Mutating an antibody Fv against a cupin domain

The target is a cupin type-2 domain-containing protein from Halothiobacillus diazotrophicus. The site lies across several beta strands and their adjoining loops, where nonpolar, acidic and basic side chains sit close together.

Target sequence: MPDRQSYLNHRMEAETIDHGNGIIERCLMVPERHAITHCRLTELVIEPDRIANWPEGATDSERIWHVIDGAGLMTRDTDQFAIVPGDVIHIARGIAHQVHSRGQRPLQLLCVTCPTGDQPAAPSASSPN

Starting antibody: VH: EVKLLESGPGLVAPSESLSITCTISGFSVTGAIISWIRQPPGKGLEWLGVIIGEDQKFFNSLFKSRLSITRDNSKSQVFLEMDSLQTDDTAMYYCAKEDEETYSLYWGQGTSVTVSS VL: EIVMTQSPKFMSTSIGDRVNITCKATQNVRNLLTWYQQKPGQSPQALIFLASKRETGVPARFTGSGSGTDFTLTINNVKSEDLADYFCLQFSYVEETFGSGTKLEIK

A model of the two together, with the target as the first chain:
């Protein structure tokens, strides 16, 4: 009998990774603990004025970010743009990206990370800065 | 009540520098997003730049080499500096705060700067 | 750079009329566009945020529409206090740009 916790979670009960510098990541649905096999679903929360940075991108995966709350200034490769709640951003494998949490509320992102080859879903391709 | 008040030199000679102070009350300047905009007489609005957080600054590419924006949190002030002024830099200069929910700018009253010999 | 072109540049209208002011972007700015009103001798004030939402205290006769590259500010039932310059602002990219502006005069 599959354990319900393998397919049902709540963000407030989720395992949390503290990346330091005001950046936390909640493991909402991840292969290490849940029934998902090909992708990771996490929540990234970035405190005001903090920067999360992936200067080489994710070598083996692509990402989708969905902005839930707060605002940010994103750099994707060489393109810089504002992100606000409701925005969805695709980040292809190997694309450098960063986000600056702007304003006085934390930036809250729903993050999907999917491998682009035969390898299992990796943890974050790198810790933000 | 949110207030922004610009204070500048009024009259500046050509080739000199401009320094404008934005004095802020009614909100914390720390972490606030402050933009600078100018309006030449009888003309439209020109976005000059923005300071975001402690160190992030972005400028209009046409003016970038001449502009500086700094912040003093202890005085609740933001500063605009512009070098090598010419007569076409004559304008009303504004600072403005971005609202966190609407992203709309809340503007100061402006300060007039005339560049004339 | 994203250029924002407003039309018309000038408009003379009568009280009670319906006015449309357009703003066209050279690139897609999503709905990250704000309309500002600047009455004579005053600083600009926001009317419409996120392309279509009215700011608090703005009369319902002001409406905004559009997304992407084409935006419209509509003023229904124009009143004498609507004499102003109107500007759009895109903030989709780090370098923000104002529209060229529209001066509205009341006959």
């Amino acid at each position: 009998m599959p354990d319900r916790q393998s397919y049902l979670n709540h963000r407030m009960e989720a395992e949390t990774i503290d990346h330091g510098n005001g950046i936390i990541e909640r493991c909402l649905m991840v292969p290490e603990r849940h029934a998902i096999t090909h992708c990771r679903l996490t929540e990234l929360v970035i405190e005001p004025d903090r920067i999360a940075n992936w200067p080489e991108g994710a070598t083996d995966s692509e990402r989708i970010w969905h902005v839930i709350d707060g605002a940010g200034l994103m750099t994707r490769d060489t393109d810089q743009f504002a992100i606000v709640p409701g925005d969805v951003i695709h980040i292809a494998r190997g694309i450098a990206h960063q986000v600056h949490s702007r304003g006085q509320r934390p930036l809250q992102l729903l993050c999907v990370t999917c491998p682009t080859g035969d390898q299992p879903a990796a943890p974050s391709a790198s810790s933000p800065n | 009540e949110v207030k922004l008040l610009e204070s500048g030199p009024g009259l500046v000679a050509p080739s000199e520098s401009l320094s404008i102070t934005c004095t802020i009350s009614g909100f914390s300047v720390t972490g606030a997003i402050i933009s600078w905009i100018r309006q030449p007489p009888g003309k439209g609005l020109e976005w000059l730049g923005v300071i975001i957080g402690e160190d992030q600054k972005f400028f209009n590419s046409l003016f970038k080499s001449r502009l500086s924006i700094t912040r003093d949190n202890s005085k609740s002030q933001v500063f605009l500096e512009m070098d090598s002024l010419q007569t076409d830099d004559t304008a009303m200069y504004y600072c403005a705060k971005e609202d966190e929910e609407t992203y709309s700018l809340y503007w100061g009253q402006g300060t007039s700067v005339t560049v004339s010999s | 750079e994203i250029v924002m072109t407003q039309s018309p540049k000038f408009m003379s209208t009568s009280i009670g009329d319906r006015v449309n002011i357009t703003c066209k972007a050279t690139q897609n700015v999503r709905n990250l566009l704000t309309w500002y009103q600047q009455k004579p001798g005053q600083s600009p004030q926001a009317l419409i945020f996120l392309a279509s939402k009215r700011e608090t205290g703005v009369p319902a006769r002001f409406t905004g529409s559009g997304s992407g590259t084409d935006f419209t500010l509509t003023i229904n039932n124009v009143k004498s206090e609507d004499l102003a310059d109107y500007f759009c602002l895109q903030f989709s990219y780090v370098e923000e740009t104002f529209g060229s502006g529209t001066k509205l005069e009341i006959k």

Heavy and light chain residues carry the prefixes H: and L:, and target residues carry none. Numbering runs sequentially along each chain and follows no antibody scheme. However plausible they seem, all structures and binding effects here are computed, not measured.

The first variant has tryptophan in place of H:Ile33 in CDR-H1 and lysine in place of H:Glu100 in CDR-H3. With these mutations, predicted affinity rises sharply. Isoleucine rests against Arg102, whereas the broader tryptophan also reaches Leu73. Lysine keeps the packing against Gly103 and Gln104, and its positive charge allows a salt bridge to Asp49. Nearby contacts rearrange, with H:Gln56 gaining a hydrogen bond to Gln98 and H:Thr30 losing one to Gln104. Either mutation may contribute, and this variant becomes the working design.

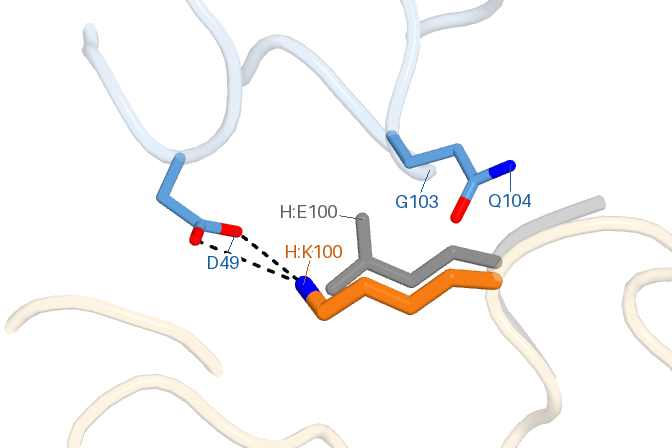
Lysine (orange) in place of H:Glu100 (gray, overlaid on the new pose), with the target's Asp49, Gly103 and Gln104 in blue. Here and below, any dashes link polar atoms that lie close in one sampled model; the description keeps to bonds found in a majority of the models.

Phenylalanine in place of H:Tyr103 in CDR-H3 and lysine in place of L:Tyr93 in CDR-L3, applied to the working design, yield a tighter predicted binder. Without its hydroxyl, the heavy chain ring still lies against Ala71 and Arg102 and now meets Gly103. The lysine trades packing on Phe81 for a salt bridge with Asp79, pairing another of the target's acids. Both mutations are carried forward.

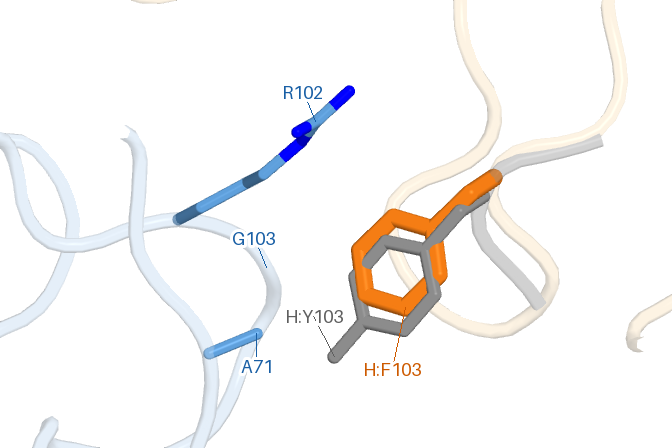
Phenylalanine in place of H:Tyr103, with Ala71, Arg102 and Gly103.

Modeled next are alanine in place of L:Ser92 and arginine in place of L:Lys93, which appear to leave binding about the same. L:92 bonds to Ala82 backbone to backbone, so it needs no hydroxyl for this, and arginine preserves the salt bridge to Asp79. The working design is unchanged.

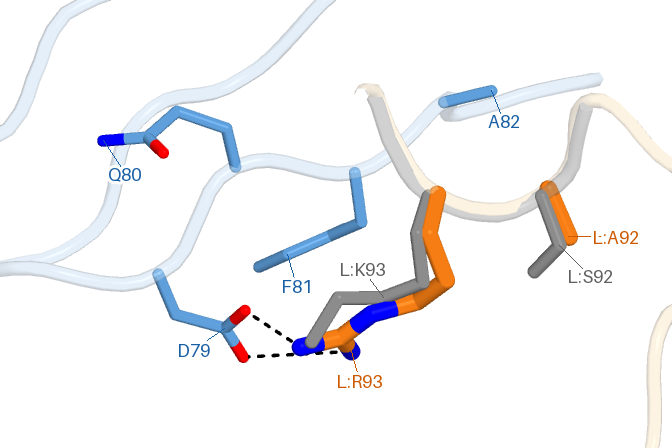
Alanine in place of L:Ser92 and arginine in place of L:Lys93, with Asp79, Gln80, Phe81 and Ala82.

For the variant with phenylalanine in place of H:Ile52 in CDR-H2 and aspartate in place of H:Phe103, predicted affinity declines steeply. No reliable pose emerges, so only the old contacts offer clues. Aspartate removes the ring covering Ala71, Arg102 and Gly103, and phenylalanine may fit poorly where isoleucine meets His100. Neither is kept.

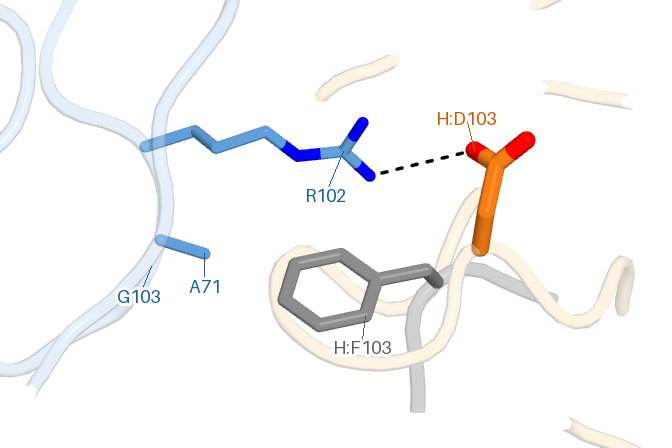
Aspartate in place of H:Phe103, with Ala71, Arg102 and Gly103.

The variant with histidine in place of H:Gly53 in CDR-H2 and tyrosine in place of L:Ser92 is expected to bind less strongly. Where glycine only grazes His100, histidine hydrogen bonds to Asp49 and His100 and touches Ile51. Tyrosine adds packing on Phe81 and Ala82. However, H:Trp33 loses its contact with His100, and L:Arg30 loses its hydrogen bond to Ala82 and its packing on Asp87. The added bulk may displace more valuable contacts than it makes, and the variant is set aside.

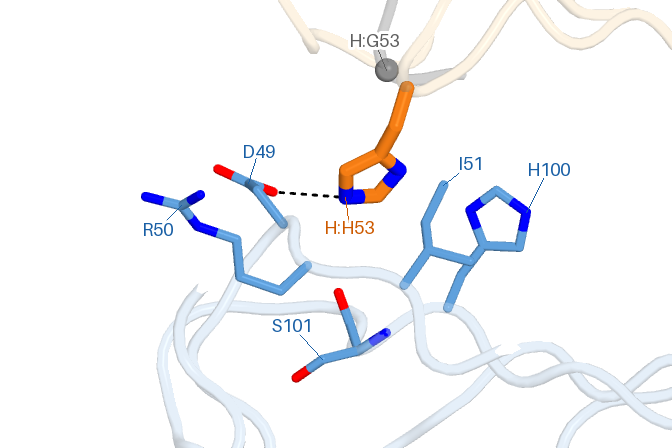
Histidine in place of H:Gly53, with Asp49, Ile51 and His100.

With phenylalanine in place of H:Ile52 and methionine in place of L:Val94 in CDR-L3, computed affinity falls sharply. Methionine reproduces valine's contacts with Leu73 and Gln80. Phenylalanine keeps His100 and reaches Leu73, but H:Phe58 loses Leu73 and H:Gln56 loses its bond to Gln98. Both variants containing H:Phe52 fare badly, which suggests that the ring crowds its neighbors. The working design stands.

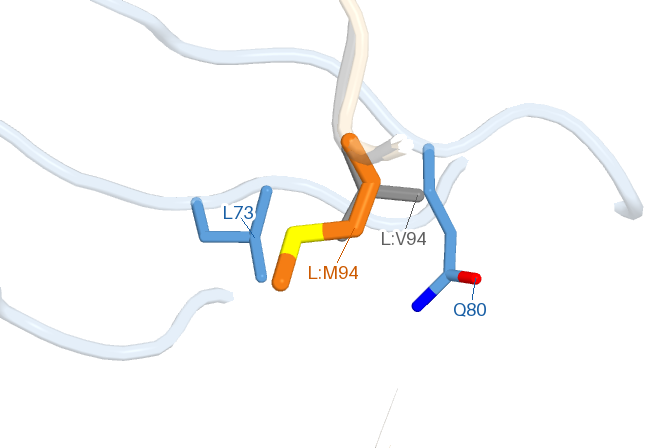
Methionine in place of L:Val94, with Leu73 and Gln80.

Tyrosine in place of H:Trp33 and histidine in place of L:Arg30 in CDR-L1 yield a far looser predicted binder. Its placement is too uncertain to reveal new contacts. Tryptophan spans Leu73, His100 and Arg102, while arginine pairs with Asp87, a salt bridge that a shorter, mostly neutral histidine is unlikely to maintain. Either mutation could be responsible, and both are dropped.

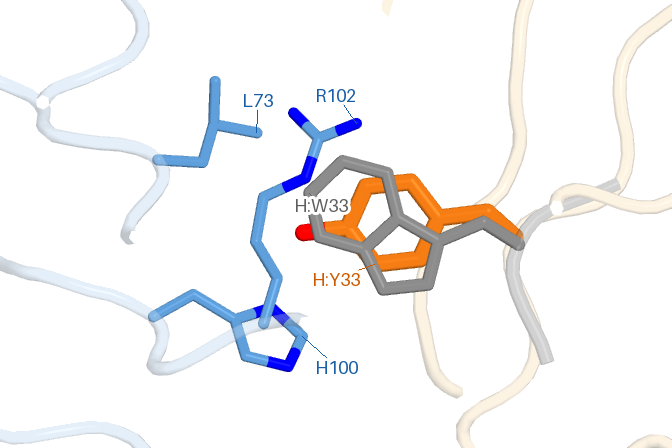
Tyrosine in place of H:Trp33, with Leu73, His100 and Arg102.

Arginine in place of H:Phe103 is modeled with glutamate in place of L:Leu32 in CDR-L1, and the pair appears to impair binding severely. Again no dependable pose is found. Plausibly, arginine is repelled by Arg102, against which the ring normally rests, and glutamate puts a charge where leucine meets nonpolar Val84. Neither is adopted.

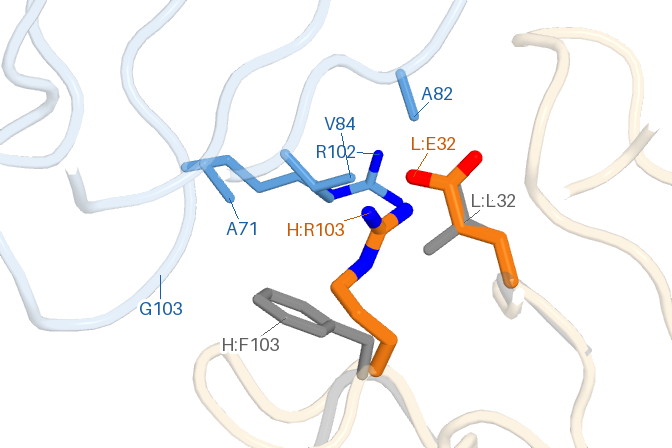
Arginine in place of H:Phe103 and glutamate in place of L:Leu32, overlaid on the earlier pose, with Ala71, Val84 and Arg102.

For the variant with methionine in place of L:Phe91 in CDR-L3 and tyrosine in place of L:Lys93, modeled affinity declines greatly. Either side chain at L:91 merely brushes Ala82 and Arg102. Tyrosine regains Phe81 at the expense of the Asp79 salt bridge, and CDR-H3 exchanges contacts with Gln104 for contacts with Arg102. The lost charge pair probably matters, though methionine may also change how the loops are supported. The variant is discarded.

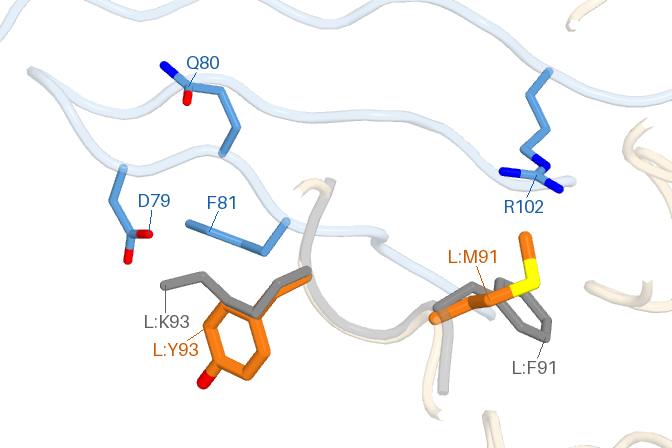
Methionine in place of L:Phe91 and tyrosine in place of L:Lys93, with Asp79, Phe81 and Arg102.

The variant with phenylalanine in place of L:Leu32 and glutamine in place of L:Glu96 in CDR-L3 is predicted to bind much less strongly. The ring touches Ala82 as well as Val84, but packing elsewhere on Leu73, Asp87 and Gln104 disappears. L:96 has little contact with Arg102 either way, yet neutralizing it could remove a longer-range attraction. Bulk and charge cannot be separated here, and neither mutation is retained.

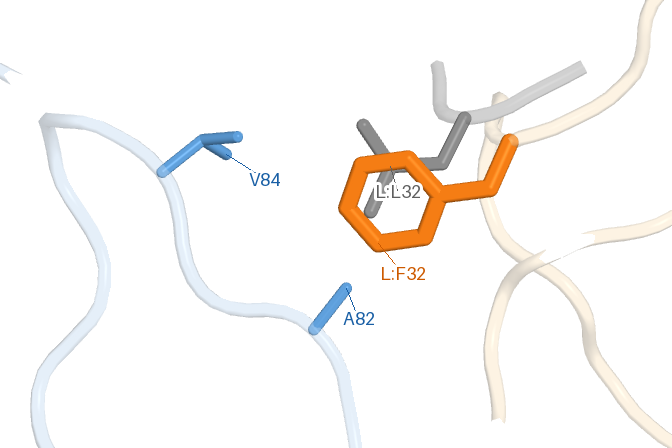
Phenylalanine in place of L:Leu32, with Ala82 and Val84.

With tyrosine in place of H:Gly31 in CDR-H1 and isoleucine in place of L:Leu32, predicted affinity stays about where it was. Tyrosine rests on Asp49, which glycine scarcely reaches, and isoleucine adds Ala82 to the Val84 contact, while H:Lys100 loses its packing on Gln104. The extra contacts bring no evident gain, so the working design stays.

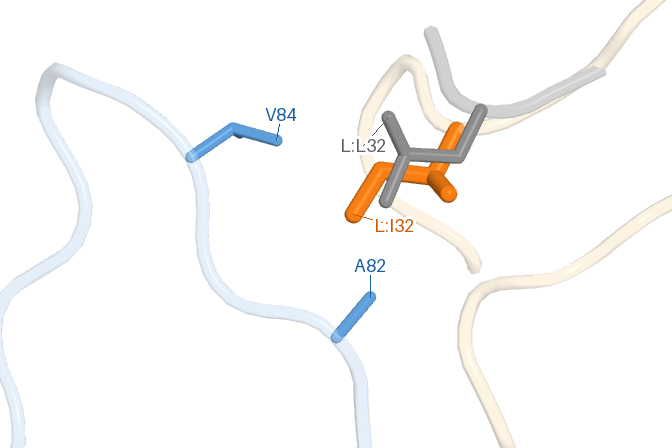
Isoleucine in place of L:Leu32, with Ala82 and Val84.

Serine in place of H:Trp33 and valine in place of L:Phe91, applied together, yield a much looser binder in the model. Serine gives up the packing on Leu73 and His100 and hardly reaches Arg102, while valine remains at the margin of the interface. H:Ile52 also loses His100, although H:Phe103 gains Val84. The missing tryptophan ring is a likely cause, but both variants that replace L:Phe91 do poorly. Neither mutation goes forward.

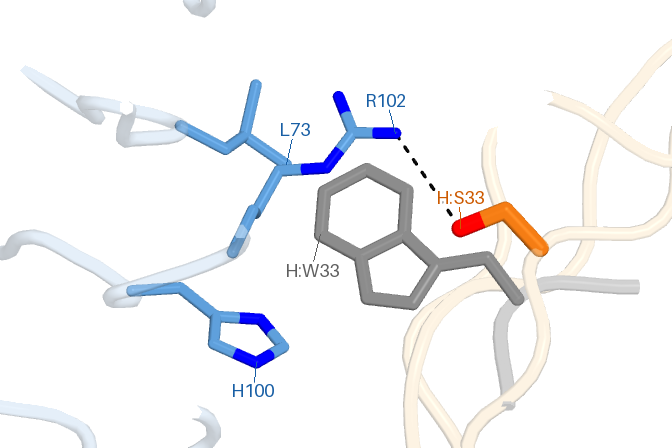
Serine in place of H:Trp33, with Leu73, His100 and Arg102.

Modeled in this case are phenylalanine in place of H:Trp33 and methionine in place of L:Val94, which appear to leave binding essentially unaffected. The smaller ring still spans Leu73, His100 and Arg102, and methionine keeps valine's contacts. This tolerance of methionine strengthens the suspicion that H:Phe52 explains the decline when those two are paired. The working design is left as it is.

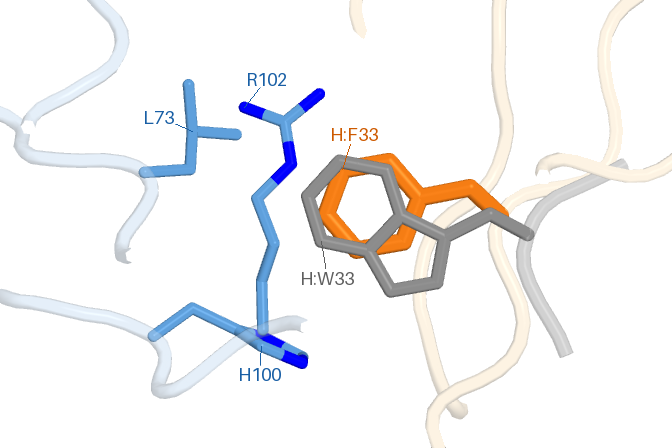
Phenylalanine in place of H:Trp33, with Leu73, His100 and Arg102.

For the variant with glutamate in place of H:Lys100 and leucine in place of L:Val94, predicted affinity declines. Leucine matches valine's contacts. Glutamate retains the packing on Gly103 and Gln104 and the backbone bond to Gln104, but cannot pair with Asp49. That missing salt bridge is the likeliest explanation, and the variant is not kept.

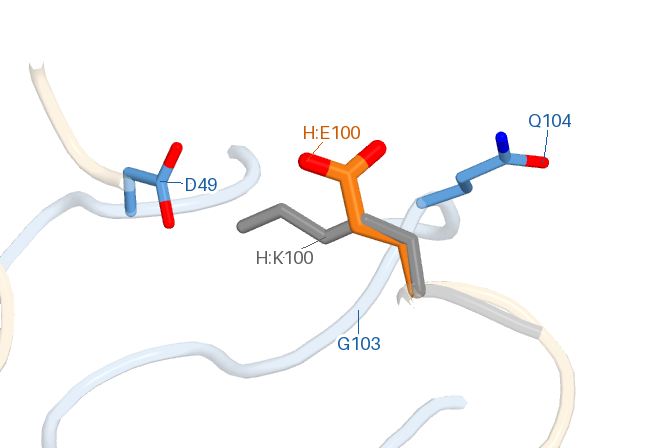
Glutamate in place of H:Lys100, with Asp49, Gly103 and Gln104.

The best design overall is therefore the second variant, which carries H:Trp33, H:Lys100, H:Phe103 and L:Lys93. Its interface is modeled with confidence, and it is predicted to bind far better than the starting antibody.

Final sequences: VH: EVKLLESGPGLVAPSESLSITCTISGFSVTGAWISWIRQPPGKGLEWLGVIIGEDQKFFNSLFKSRLSITRDNSKSQVFLEMDSLQTDDTAMYYCAKEDKETFSLYWGQGTSVTVSS VL: EIVMTQSPKFMSTSIGDRVNITCKATQNVRNLLTWYQQKPGQSPQALIFLASKRETGVPARFTGSGSGTDFTLTINNVKSEDLADYFCLQFSKVEETFGSGTKLEIK

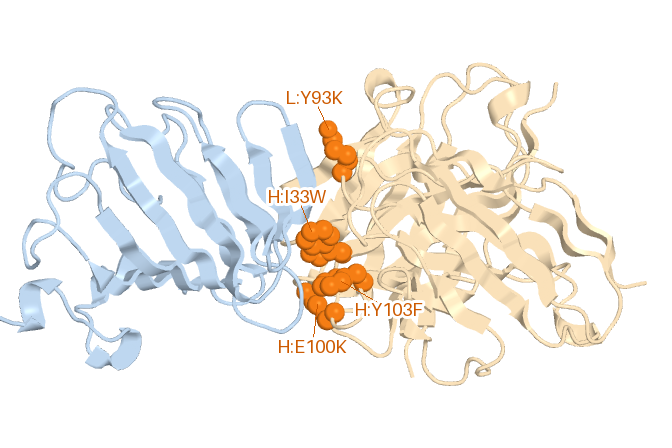
The final complex, with the target in pale blue, the antibody in pale orange and the mutated side chains as orange spheres.

Against this target, the predictions favor nonpolar rings around Arg102: tryptophan or phenylalanine at H:33, also covering Leu73 and His100, and phenylalanine at H:103. They favor complementary charges, with lysine at H:100 for Asp49 and lysine or arginine at L:93 for Asp79, alongside the original pairing of L:Arg30 with Asp87 and H:Glu98 with Arg102. Medium-sized nonpolar side chains suit H:52, L:32 and L:94, while the backbone of CDR-L3 bonds to Gln80 and Ala82.

Because every variant changes two residues, preferences at single positions remain inferences. With that caution, the predictions disfavor extra bulk at H:52, H:53, L:32 and L:92, charge at H:103 or L:32, a small side chain at H:33, and replacement of L:Phe91 or L:Glu96. They also argue against giving up an existing salt bridge for added packing.